The surface we are looking at belongs to a 4Fe-4S dicluster domain-containing protein from a Syntrophomonadaceae bacterium. It is made of two short helical stretches and their flanking loops, with a mix of hydrophobic, polar and charged side chains. Our binder is a 71-residue minibinder with two helices joined by a loop. Every structure and binding effect here is computed, and none has been measured.

Here is the target: MKRIFVNAEACTGCGLCQLLCSVHKTGQWHPALARIKIKEMPELELNVPVLCLHCSNPPCEVYCVMNLIYKDPNTGYTLRREDKCIGCRACEIACPFSAAVMDPIREVVVNCDLCEGDPLCVSGCPEGALLYMEDSEAGERKRKAAVSLGAWRASRPRDGRGSL

And here is the starting binder: GEKIIIIIIIIKIVKMLVAKEAKKEIKEIGEESMEQLPKKERKKKLRKPIKKMRKKMKEAIEEVIEEILKQ

The predicted pose of the binder on its target:
Amino acid sequence: MKRIFVNAEACTGCGLCQLLCSVHKTGQWHPALARIKIKEMPELELNVPVLCLHCSNPPCEVYCVMNLIYKDPNTGYTLRREDKCIGCRACEIACPFSAAVMDPIREVVVNCDLCEGDPLCVSGCPEGALLYMEDSEAGERKRKAAVSLGAWRASRPRDGRGSL
Amino acid sequence: GEKIIIIIIIIKIVKMLVAKEAKKEIKEIGEESMEQLPKKERKKKLRKPIKKMRKKMKEAIEEVIEEILKQ
């Protein structure tokens, strides 16, 4: 199952992913219409791209009073019958990441659909903060990135480096 | 090591400047008539500025690395 993995440490908060998503999905440039949101966390000096992770046991499915949210048995993706949505936002509240998004024009809740296997937010991210890959590949890349960062840190001078 | 830190900082700045230019171009495209197009056509129109941005970024980064290595 391919999905989008987030390396928040690489994100600069530029918002290009939100721009691309909103224009692709709706034809309008507006962050509110994007299905990916940049959560600014200035207290941690971090910007976190948030989007639907297509969870195996999604809380959004449980809390949808209209029973519109389901797992595709072939792909494992979380799908919605958007045309029946009443806009109650229970699924958004239930999502631990708040990755379900209210479309303020259509007045329905939507989530990332992976652009049918070709996500523009991934190809358009200048920092590589968004990666579209299999779960097994994501695990291997995290291990390789940790090794590369460690090698880079070991090459730095130790002056002024906070010994902790 | 000190050259490596300087290269990383300059590459971050270059990426930010190129991304800012691409963002402006995509905003202009989105404001002009994309609402009238099907989703597939909007996706196709967005691929060109993305590809342009990535090409400019690669070229600018290579130029920075080349200039620093001359020293």

The starting binder has no reliably predicted position on the target. Each step modifies the best design so far, which we call the reference.

We begin with M34Q in the binder's loop and I50V in its second helix, a pair predicted to be affinity-neutral. One substitution adds polarity and the other trims a hydrophobic side chain. Neither yields a settled complex, and the reference stays.

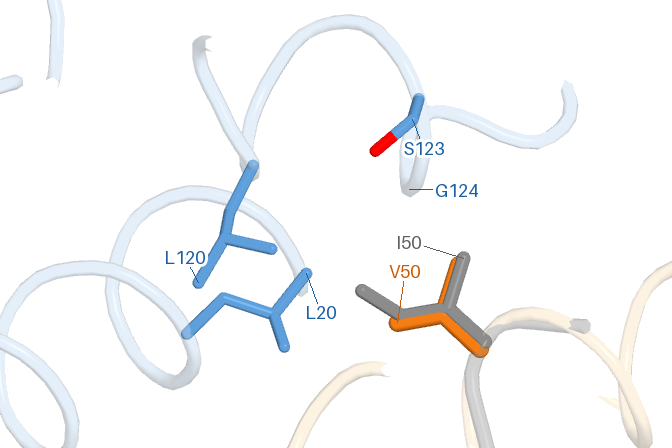
Binder I50V near target L20, L120, S123 and G124, with the old side chain gray, the new one orange and target residues blue. Each close-up shows one of several predicted models, with close polar atoms joined by dashes; some don't hold up in repeat predictions, and the text doesn't count them.

Step two combines K15E in the first helix with R42Y in the second, and the model puts it behind the reference. Two positive charges give way to an acid and an aromatic ring, but the binder's placement is too uncertain for contacts to explain the loss.

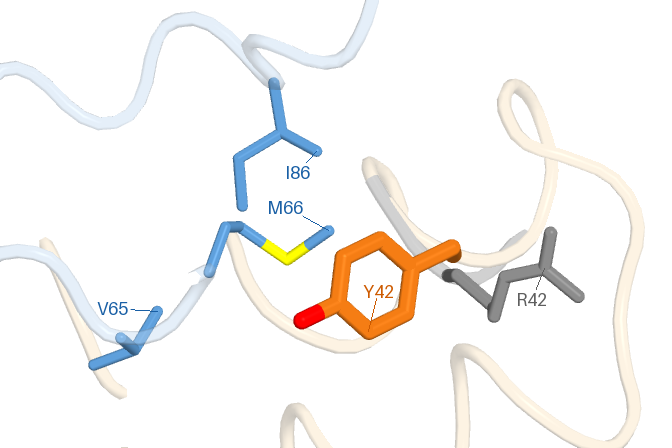
Binder R42Y near target V65, M66 and I86, with the old binder overlaid on the new pose.

Applied alone, R42Y is predicted to be detrimental to binding. So the tyrosine costs something even without K15E, although we still have no dependable interface to inspect.

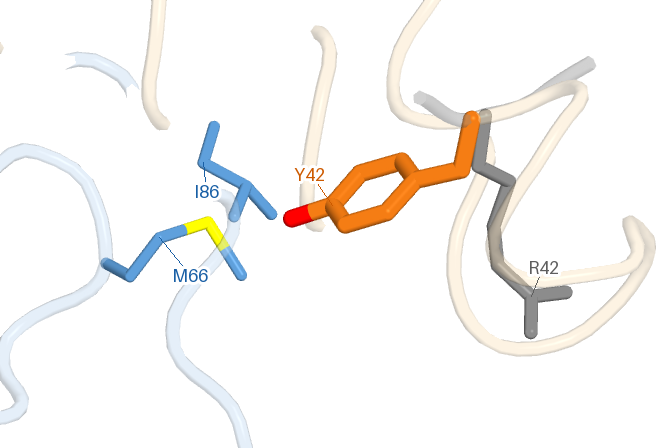
Binder R42Y near target M66 and I86, with the old binder overlaid on the new pose.

Next we assess E35K in the loop with L46I, I50S and M53W in the second helix, and the binder is predicted to underperform the reference. A charge reverses and three hydrophobic residues change shape or polarity. With the docking unresolved, we cannot single out a cause.

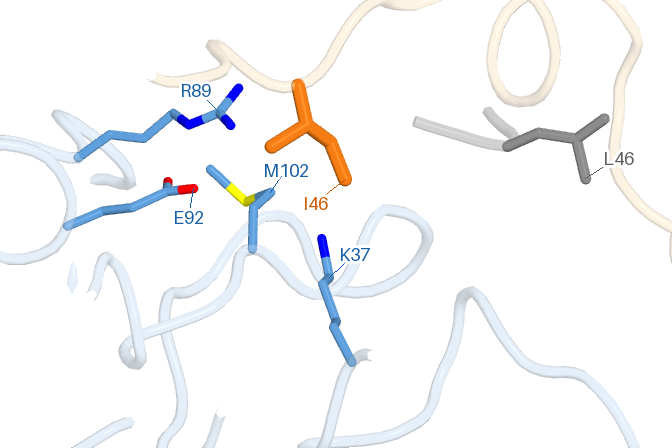
Binder L46I near target K37, R89, E92 and M102, with the old binder overlaid on the new pose.

Were the binder to take on I50T, we would expect a loss of binding. Threonine resembles the valine tolerated in step one, with a hydroxyl replacing a methyl. Perhaps this position prefers a nonpolar group, though there are no trustworthy contacts to confirm it.

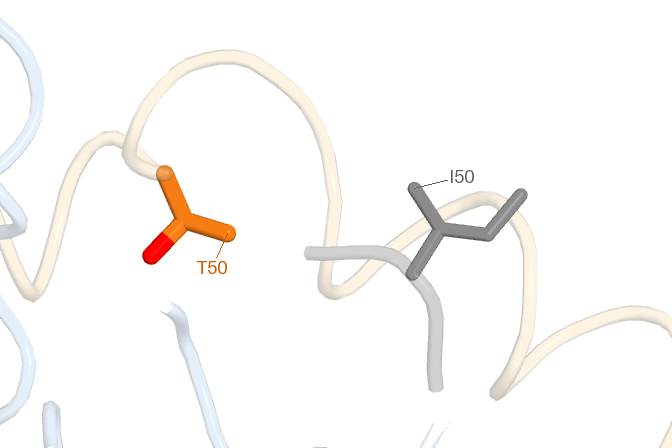
Binder I50T, with the old binder overlaid on the new pose and no target residue close enough to draw.

Step six, R42S, is classed as affinity-reducing in the prediction. Again the complex is unsettled. A small polar residue and a large aromatic one have now both fallen short, which suggests that arginine itself is useful here.

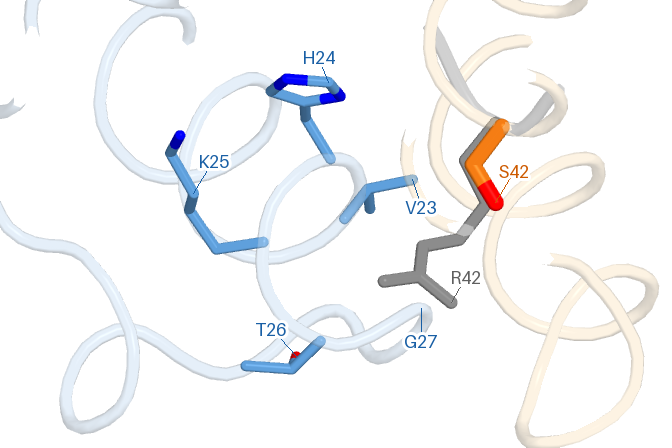
Binder R42S beside target V23, H24, K25, T26 and G27.

Now take K23M in the first helix with K43H in the second: this design is predicted to outperform the reference by a wide margin. For the first time, the binder has a well-defined place. Its M23 lies against target C14, L16 and L19, while its H43 nestles against target H24, D118 and L120 and hydrogen-bonds to the backbone of D118.

Methionine plausibly suits that greasy patch because it offers lysine's reach without a charge to bury, and histidine can both pack and hydrogen-bond. We cannot divide the credit, and both go into the new reference.

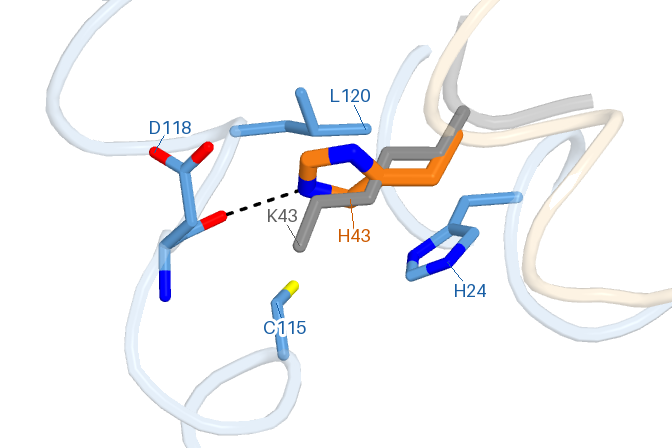
Binder K43H among target H24, C115, D118 and L120.

K27V, in the first helix, is predicted to be neutral for binding. Valine touches target L19 and W29 just as lysine does, so the contact probably relies on carbon rather than charge. Elsewhere, the salt bridge from binder R47 to target D118 disappears. We keep the lysine.

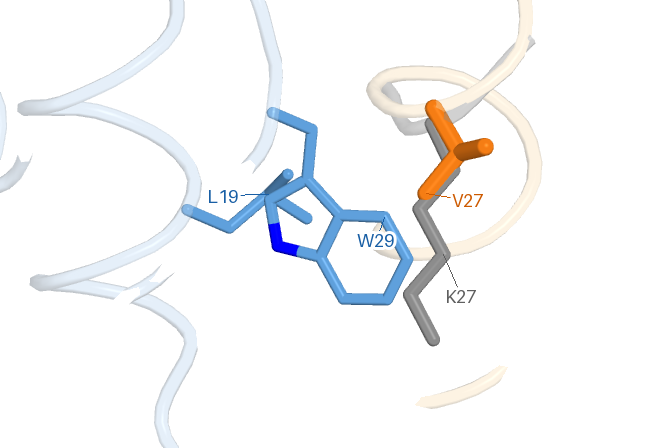
Binder K27V beside target L19 and W29.

We then assess G30A, further along that helix, and the binder is predicted to outperform the reference. Glycine only grazes target V23 and G27, whereas alanine rests against V23. The added methyl probably fills a small gap, and alanine also favors a helix. We carry it forward.

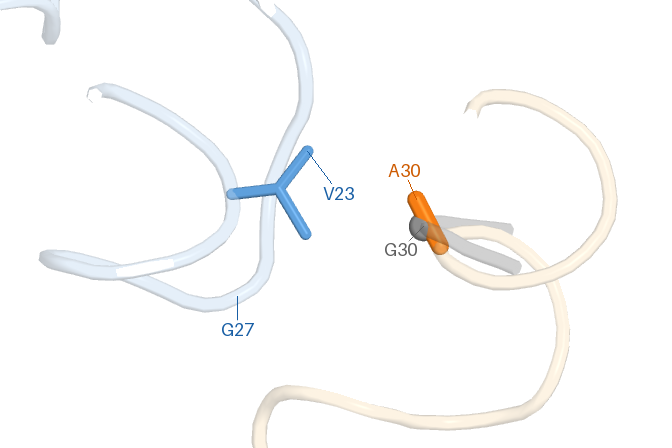
Binder G30A beside target V23 and G27.

Were the second helix to take on K39R and R42I, the predicted result would be a large loss of binding. Binder residue 39 remains positive, still close to the target's positive K25 and R35. Meanwhile, binder R42 gives up its hydrogen bonds to the backbone of target V23, H24 and K25, and isoleucine merely touches V23 and H24. Binder M34 also loses contact with target G27.

Arginine is well suited to gripping backbone carbonyls at the end of a helix. Losing that grip is a likely cause, consistent with the earlier replacements at 42, although K39R may contribute. The reference stands.

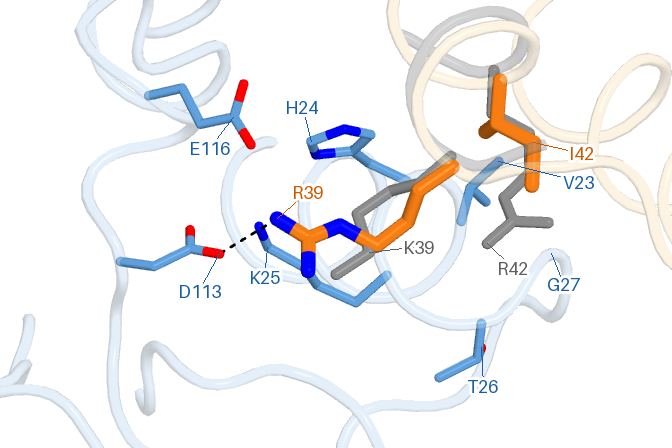
Binder K39R and R42I near target V23 through G27, D113 and E116.

Step eleven, M23V, comes out as affinity-reducing in the model. Both side chains touch target L16 and L19, so the contact partners alone do not explain it. The shorter, branched valine may fill the patch less well or sit less comfortably in the helix. Methionine stays.

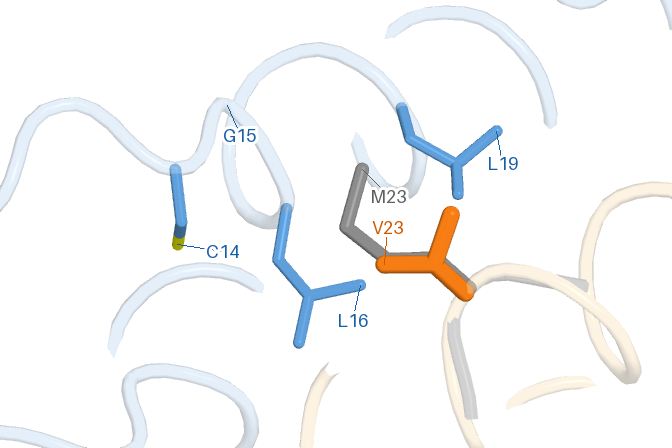
Binder M23V near target C14, G15, L16 and L19.

With E35R in the loop, the binder's predicted standing is far below the reference. Glutamate lies against target G27 and Q28 and hydrogen-bonds to Q28, while arginine retains only G27. Binder M34 also parts from target G27, and binder L46 from target L20. That spread suggests a long, positive side chain here disturbs how the binder sits, so we keep glutamate.

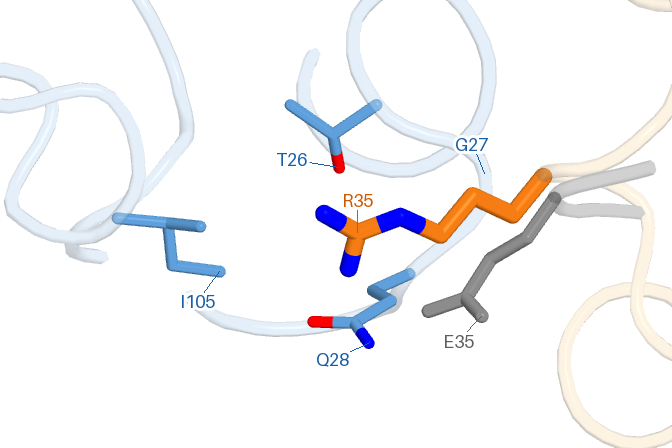
Binder E35R near target T26, G27, Q28 and I105.

Applied together in the second helix, K39E and R47K are predicted to be beneficial for binding. Binder residue 39 trades its like-charge encounter with target K25 and R35 for a salt bridge to K25, though it now lies near the negative target D113. Binder residue 47 bridges to target D118 either way. The charge reversal is the likelier explanation, but it is not tested alone. Both substitutions join the reference.

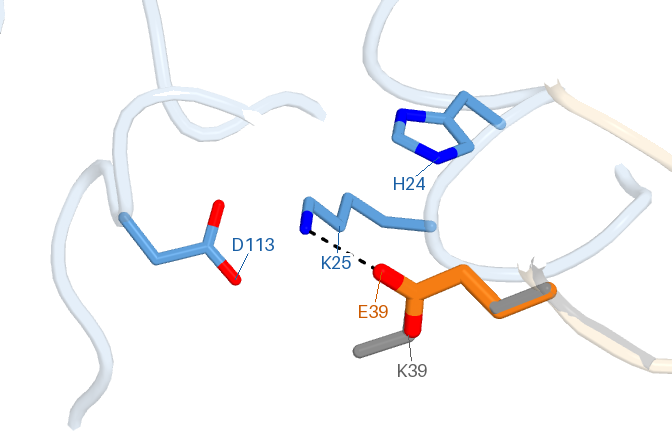
Binder K39E near target H24, K25 and D113.

Now we assess K15H, V18H and A19K in the first helix with M34G in the loop, and this binder is predicted to outperform the reference. Binder A19 touches only target P126. The longer lysine adds packing against target C14 and L16, a hydrogen bond to T12 and a salt bridge to E127. Binder residue 15 gives up its own salt bridge to E127, and as histidine it hydrogen-bonds to that residue and leans on P126.

Binder residue 18 has no lasting target contact in either form, and glycine at 34 loses methionine's packing on target V23 and G27. Elsewhere, binder I26 gains target V23 and binder M53 gains target P126, while binder E35 loses target G27. Lysine's combination of a carbon stem and a charged tip may drive the gain, but all four substitutions arrive together, and we keep them all.

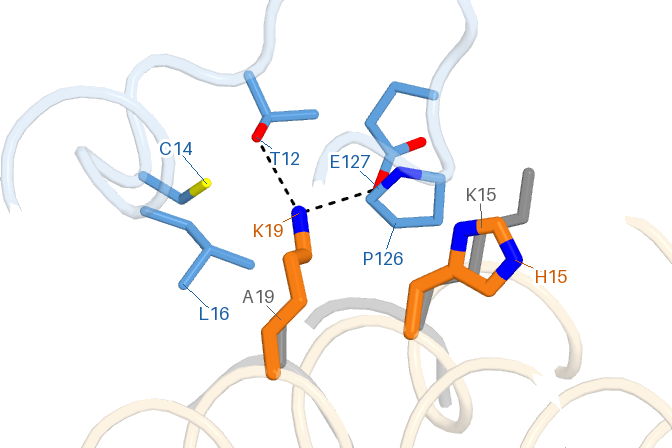
Binder A19K and K15H near target T12, C14, L16, P126 and E127.

Were the binder to take on I26V, we would expect essentially no change in binding. This first-helix residue meets target L19, L20 and V23 in both forms, so the extra carbon seems dispensable. The reference keeps isoleucine.

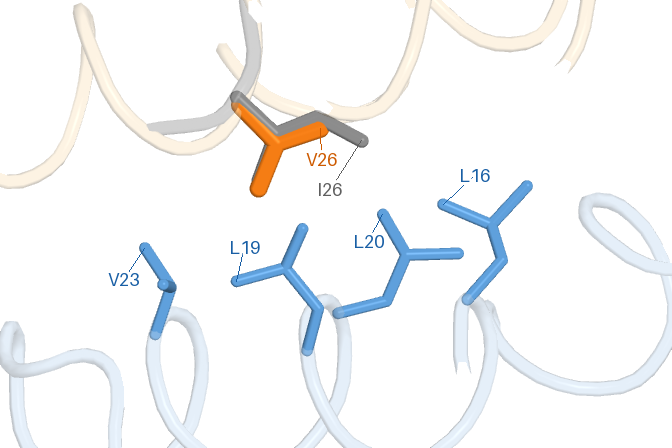
Binder I26V near target L16, L19, L20 and V23.

Step sixteen, E35P, is classed as affinity-neutral in the prediction. Proline abandons the packing and hydrogen bond with target Q28 and only brushes T26 and G27. That bond therefore looks optional, and its loss alone is unlikely to explain the arginine result. The reference is unchanged.

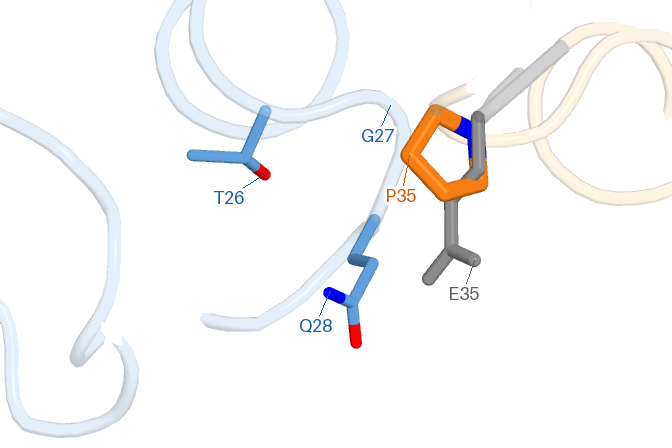
Binder E35P near target T26, G27 and Q28.

The best design overall is the one from step fourteen. It carries K15H, V18H, A19K, K23M, G30A, M34G, K39E, K43H and R47K, has a confidently modelled interface, and is predicted to bind far better than the start.

Its sequence is: GEKIIIIIIIIKIVHMLHKKEAMKEIKEIAEESGEQLPEKERHKKLKKPIKKMRKKMKEAIEEVIEEILKQ

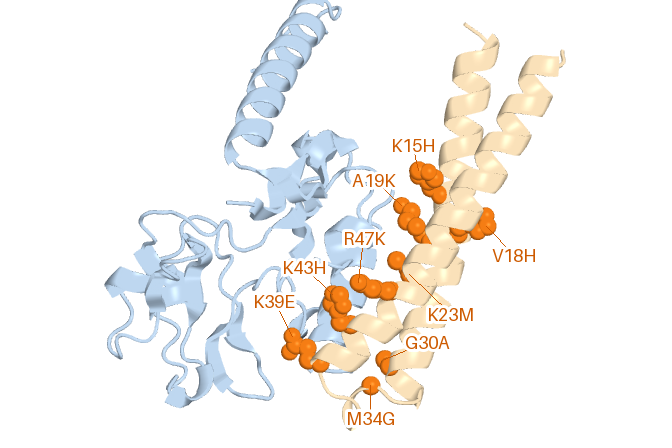
The final complex, with the target pale blue, the binder pale orange and side chains that differ from the start as orange spheres.

So what does this target want? The predictions favor a hydrophobic center covering its L16, L19, L20, V23, L120 and P126. On the binder, that means a long, uncharged residue at 23, isoleucine or valine at 26, and alanine rather than glycine at 30, supported by L46, I50, M53 and M57.

Around that center, they favor well-matched polar groups. Binder R42 and H43 hydrogen-bond to the target's backbone, as does the untested R54. Binder E39 pairs with target K25, binder K47 with target D118, and binder K19 and H15 with target E127, although several of these were introduced only in combination.

The predictions leave some freedom at binder position 27 and tolerate proline at 35. They argue against replacing R42, shortening M23 to valine, putting a polar residue at 50 or arginine at 35, and probably against a positive charge at 39, facing the target's K25.